# Side-chain swaps in a minibinder against a bacterial Pvc16 N-terminal domain-containing protein

The binder covers one face of a helix on the target, a bacterial Pvc16 N-terminal domain-containing protein, together with the loop and strand that follow it and a second loop from much later in the chain. This surface has acidic residues at one end, a small hydrophobic patch in the middle and lysines along the strand. All structures and binding effects described here are computed, and none has been measured.

Target sequence: MLDVALQFLSDEINAYSLTSDRTGFTKVKLGPVVNGKGEYAIDSDTIGLSIINIEEERVLKSQTLEHRLVGDQHVVLEPELKLNIYLLFAANYTVYDVALKAISHIISFFQSRPSFTSEQYPALDRQIAKLSVELQSPSYEQLNQIWGFIGAKQLPSVLYKVRMITIQDGAVKTVKPPVTKIQGDTNSQ

Starting binder, 63 residues: MDFFDLSEDDLRFQYRIAQRRARNLKKVPKDDPNYDNHMRQYNEYMAIARRLRKRLRELRREQ

The predicted pose of the binder on its target:
Amino acid sequence: MLDVALQFLSDEINAYSLTSDRTGFTKVKLGPVVNGKGEYAIDSDTIGLSIINIEEERVLKSQTLEHRLVGDQHVVLEPELKLNIYLLFAANYTVYDVALKAISHIISFFQSRPSFTSEQYPALDRQIAKLSVELQSPSYEQLNQIWGFIGAKQLPSVLYKVRMITIQDGAVKTVKPPVTKIQGDTNSQ
Amino acid sequence: MDFFDLSEDDLRFQYRIAQRRARNLKKVPKDDPNYDNHMRQYNEYMAIARRLRKRLRELRREQ
């Protein structure tokens, strides 16, 4: 699911770049910031998209299984999984001005598109119910730690938190008549 | 947009993006409430893909 979600976001940004009336194309490619030799692994004149961290948000950790009425039957639904994915967009450009324009392009894209649902976006895997995107404002200390872990000189970059909600398999486990059936009338349409 | 400034690798990258986007838009069923908007976008990305393919052919002839 992580690979599918990140590929989707990169594809959406790259498609946005194709339809923008701009003088240059901002390219986003999924990959690590550095290779095994510690050299930048981001292509020249490209925004690299990398995962910095992943954490689980357990909203349903102590909850019972969700159920709902579908017609006159109870359907048991499996719990949702929520992940917080921290994404770094890093600009590897020869000309600093162009790097800043590329980063601004990323910011503009998410400013007008703070969330994505599989209902609204055909390219989004249907097991992903929603991606919610939030710009992060790390402190200078946090930035130093991030780039220290990466092991390279800092590039112009932005950090986003993406909350991913996945749809679990909603198999029917228990079928019970609804309480209103005891009154003996089901609406037929 | 100035296609002369784009490398063959950049043109191929952009062509793949346009093609993949169009392919995913084409899969939308006709009873989707947003079908007309998705098909409008499909046509837009197909037009972009055709222009990119034309530029790729031109670039190869220049070589």

Each variant is made from, and compared with, the best design so far, called the parent.

## The central patch and the adjoining strand

The first variant combines L6V and Y45L. In the starting binder, loop residue L6 grazes target F25, while Y45, on helix 2, rests against target A15, L18 and T19 and hydrogen-bonds to the backbone of A15. The pair is disfavored by the calculation. V6 has no persistent contact, and L45 only brushes target L18. Losing the broad aromatic ring is a plausible cause, although the two swaps cannot be separated.

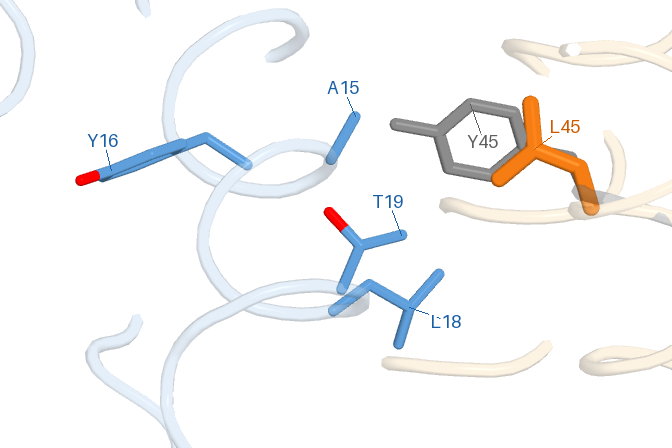
Binder swap Y45L, with the old side chain in gray, the new one in orange and target A15, Y16, L18 and T19 in blue. Throughout, dashed lines are the polar contacts of just the one model drawn; the description keeps to bonds found in a majority of the models.

I17V removes one carbon from a residue on binder helix 1 that lies against target N14, A15 and L18. Predicted affinity is essentially unchanged, and the parent is kept. Valine reaches the same residues, although binder Q14 loses contact with target F25. A smaller β-branched side chain appears sufficient here.

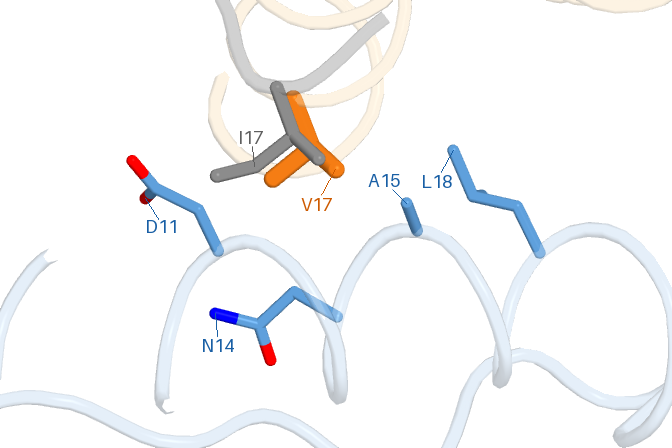
Binder swap I17V beside target D11, N14, A15 and L18.

F13S replaces a ring on binder helix 1 that lies across target N14, K27 and K29. Predicted affinity falls sharply. The variant cannot be placed reliably on the target, so its contacts are unknown. The ring probably covers the aliphatic stems of the lysines, which a small, polar serine cannot do.

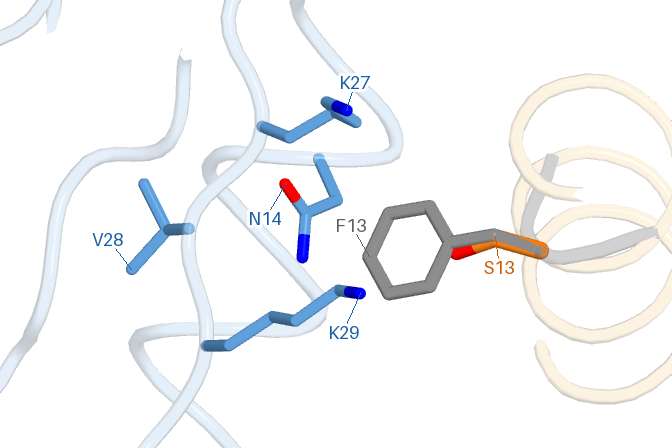
Binder swap F13S, overlaid on the parent's pose, with target N14, K27, V28 and K29.

## The loops at either end

M1R and V28A alter two binder loop residues, M1 contacting target F25 and V28 contacting target P122. Together they are predicted to stabilize the complex, and both pass into the new parent. R1 only skims target L18, and A28 makes slight contact with P122, so the contacts do not explain the gain. Arginine may suit the target's acidic residues at a distance, but neither swap can be credited alone.

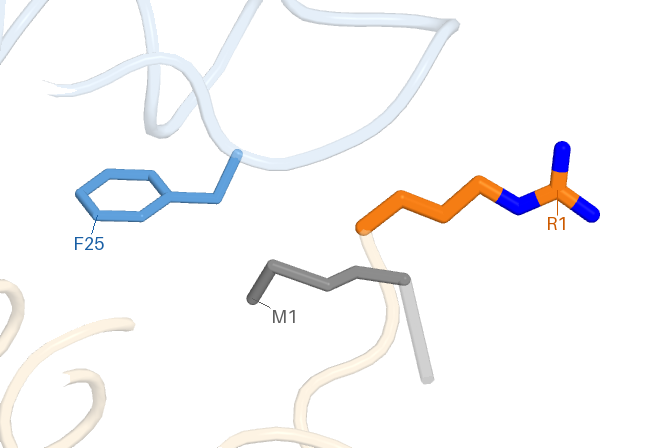
Binder swap M1R with target F25.

## Along the target helix

I17M puts a longer, unbranched side chain where the binder's isoleucine meets target N14, A15 and L18. Predicted affinity falls. Methionine retains only the contact with N14. Since valine preserves the isoleucine's contacts, compact shape seems to matter here beyond hydrophobicity alone.

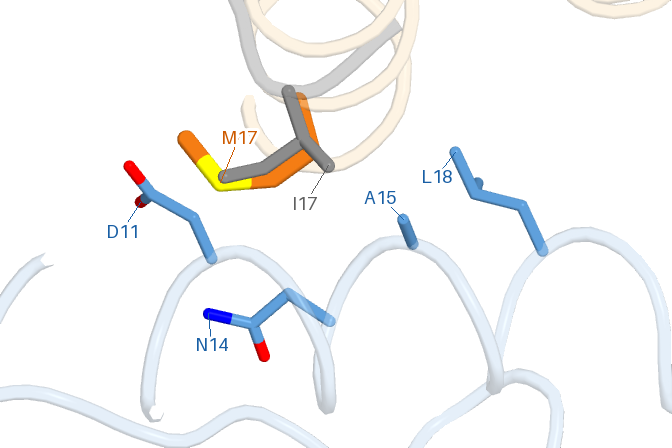
Binder swap I17M beside target D11, N14, A15 and L18.

I17Y changes the same position and comes with R20L, at a helix 1 arginine that leans on target D11 and forms a salt bridge with it. The calculation strongly disfavors this variant, and no dependable binding geometry emerges. Tyrosine may be too bulky for the close approach to the target helix, and leucine cannot form the ion pair. Either change could be responsible.

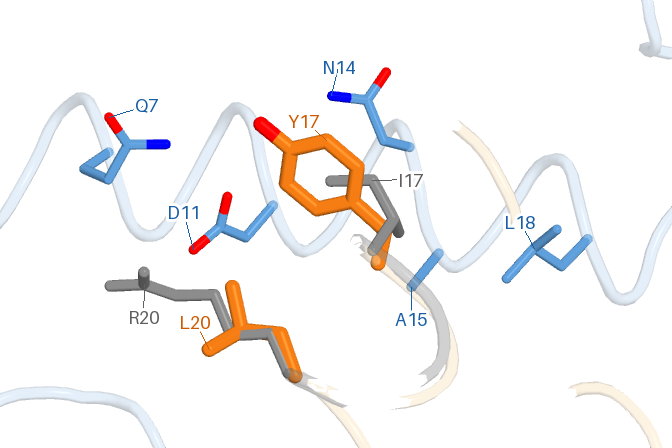
Binder swaps I17Y and R20L with target Q7, D11, N14, A15 and L18.

D10E and R21W both fall on binder helix 1. In the parent, D10 forms a salt bridge with target K27, while R21 forms one with target E12 and also touches A15. The swaps are predicted to destabilize the complex severely, leaving the binder's placement uncertain. Glutamate keeps the charge at position 10, whereas tryptophan removes a charge and adds a rigid ring system. R21W is therefore the likelier cause, though it is not tested alone.

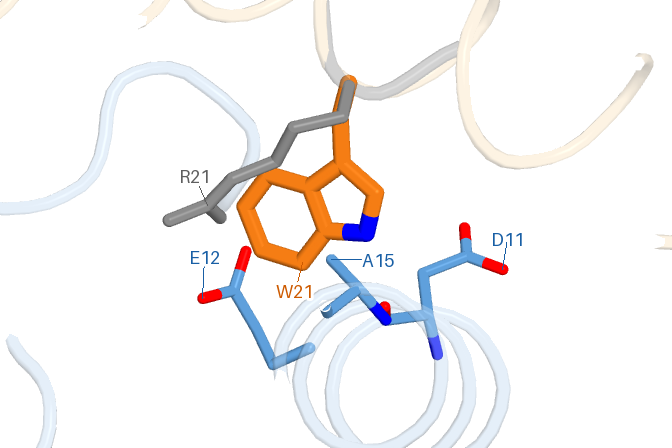
Binder swap R21W, overlaid on the parent's pose, with target D11, E12 and A15.

The next variant pairs I17K, over target N14, A15 and L18, with N24W, farther along binder helix 1 where asparagine meets target A123. Predicted affinity drops steeply, and the modelled arrangement is too uncertain to assign contacts. Lysine might bury a charge against the hydrophobic patch, and tryptophan might crowd the target loop, but their separate effects are unknown.

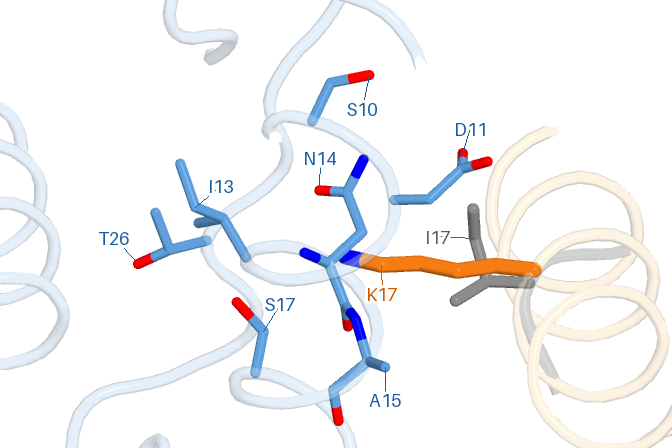
Binder swap I17K, overlaid on the parent's pose, with target S10, D11, I13, N14, A15, S17 and T26.

## The charged rim

R20Y replaces the binder's salt-bridge partner for target D11, and the accompanying E44K reverses the charge of a helix 2 residue that lightly touches target T19. The combination is disfavored by the calculation. Y20 lies against target D11 and A123 and hydrogen-bonds to E12, while K44 settles on T19. Elsewhere, binder K27 gains contact with target P122 as binder H38 loses it, and binder Y45 adds a hydrogen bond to target T19. These additions may fail to repay the lost salt bridge, or the charge reversal may carry its own cost.

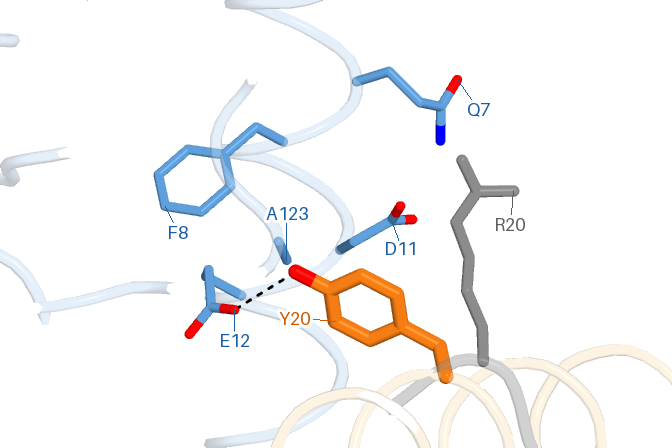
Binder swap R20Y with target Q7, F8, D11, E12 and A123.

R1E and A28L revisit the binder loops, where R1 and A28 make glancing contacts with target L18 and P122, respectively. A large fall in predicted affinity follows. E1 grazes target R22 and T23, and L28 sits against P122, which binder H38 no longer contacts. Binder D10 and E44 gain packing against target K27 and T19, respectively. One possible explanation is that a negative charge at position 1 is poorly suited to the loop carrying target D21. Another is that leucine displaces H38.

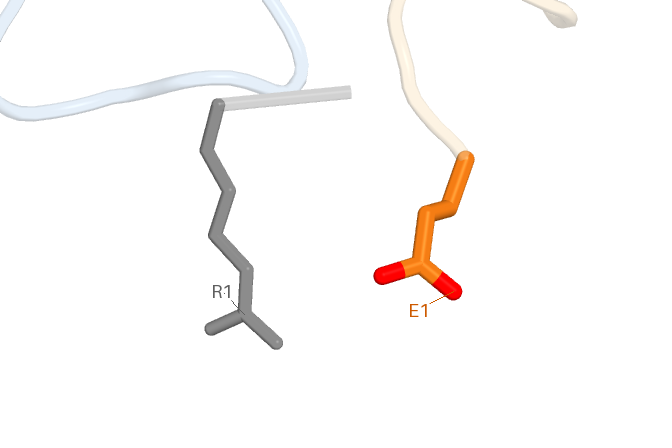
Binder swap R1E, with the parent overlaid on the variant's pose and no target residue near enough to be drawn.

## The face of binder helix 2

E44Y, made alone, replaces the binder glutamate at the edge of target T19. It is predicted to destabilize the complex. Tyrosine makes fuller contact with T19, as lysine did, so the contacts offer no clear reason for the loss. The glutamate may be useful for charge balance within this arginine-rich binder.

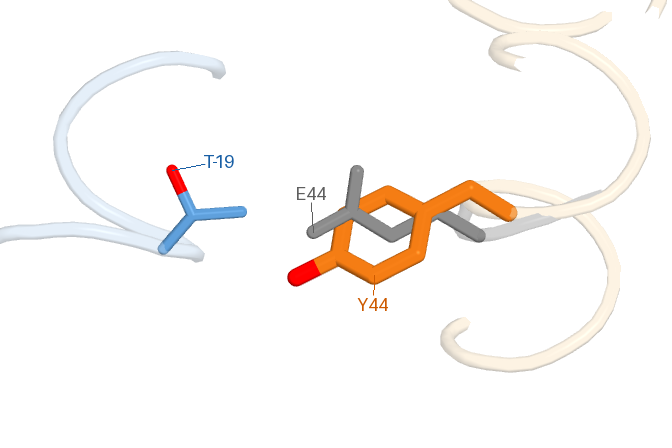
Binder swap E44Y beside target T19.

Y45F removes the hydroxyl through which binder Y45 hydrogen-bonds to the backbone of target A15, from a ring covering A15, L18 and T19. Predicted affinity stays about level, and the parent retains tyrosine. Phenylalanine covers the same residues without the hydrogen bond. This suggests that the ring supplies most of the position's value, consistent with the loss in the variant containing Y45L.

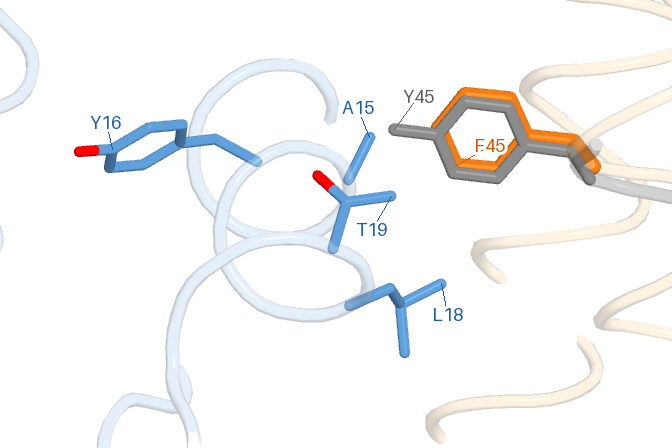
Binder swap Y45F with target A15, Y16, L18 and T19.

One turn along the binder helix, I48F enlarges a residue that has only marginal contact with target L18 and T19 in the parent. The swap is heavily disfavored by the calculation. F48 presses on L18, but binder I17 loses target A15, and binder Y45 loses both its backbone hydrogen bond and its contact with target T19. The larger ring probably wedges neighboring side chains away from the target helix.

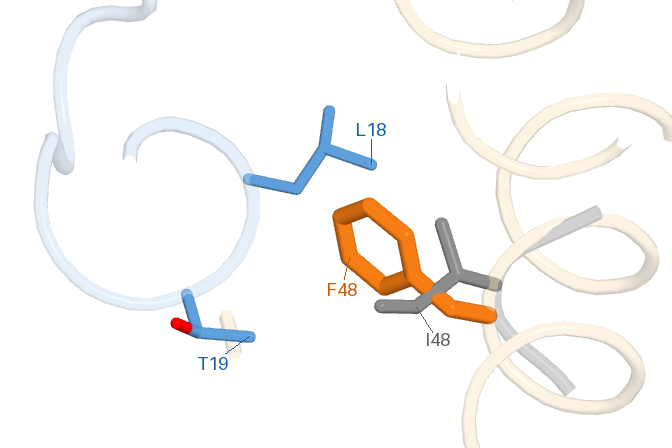
Binder swap I48F beside target L18 and T19.

H38M changes the binder histidine that rests on target P122. Predicted affinity declines. Methionine only brushes target Q120 and P122, although binder R1 gains a hydrogen bond to the backbone of target L18. A flat imidazole ring may fit against proline better than a flexible chain does.

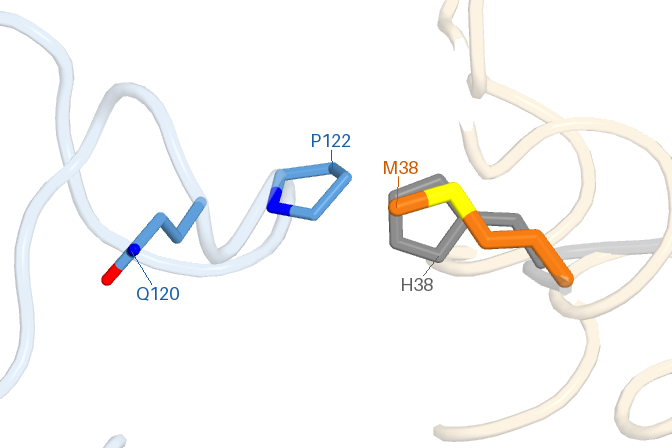
Binder swap H38M with target Q120 and P122.

## Between the target helix and strand

Q14F replaces a glutamine on binder helix 1 that touches target L18 and F25. Predicted affinity rises, and the swap is carried forward. F14 keeps those contacts and extends to target N14, S17 and K27. Binder F3 now lies against target L18 and F25, and binder D10 adds packing against target K27, while binder I17 gives up L18. The ring appears to fill the space between the target's helix and strand, joining a hydrophobic cluster that glutamine serves less well.

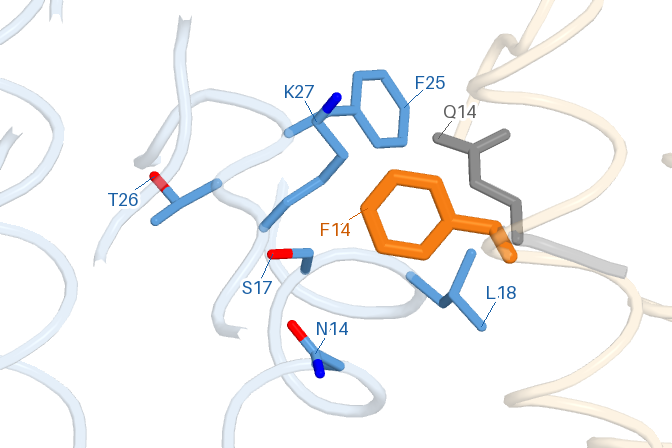
Binder swap Q14F with target N14, S17, L18, F25, T26 and K27.

## The interface as a whole

The best design carries M1R, Q14F and V28A, and the calculation strongly favors it over the starting binder.

Final sequence: RDFFDLSEDDLRFFYRIAQRRARNLKKAPKDDPNYDNHMRQYNEYMAIARRLRKRLRELRREQ

Its interface is modelled with confidence. Binder R1 now forms a salt bridge with target D21, hydrogen-bonds to the backbone of target S17, S20 and T23, and lies against L18 and F25. These contacts are not seen when arginine is first introduced, so they may depend on the surrounding residues.

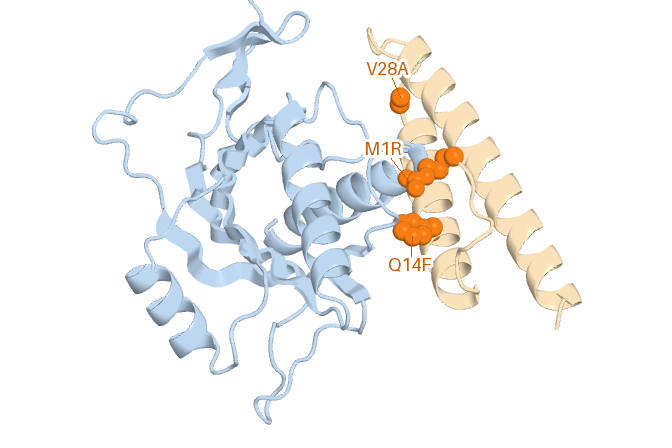
The final complex, with the target in pale blue, the binder in pale orange and the side chains changed by M1R, Q14F and V28A as orange spheres.

The predictions favor a binder with aromatic rings at positions 13 and 14, spanning the target's helix and strand, and either tyrosine or phenylalanine at 45, over target A15, L18 and T19. Beside these rings they favor compact, branched side chains: isoleucine or valine at 17 and isoleucine at 48. At the rim, histidine is preferred to methionine at binder position 38, and glutamate to tyrosine at 44.

They also favor complementary charges, with binder D10 facing target K27 and binder arginines 1, 20 and 21 facing target D21, D11 and E12, although this evidence comes entirely from paired swaps. On the same computed basis, the changes to avoid are removing the ring at 13 or 45, placing long or bulky side chains at 17 or 48, and trading salt bridges for added packing.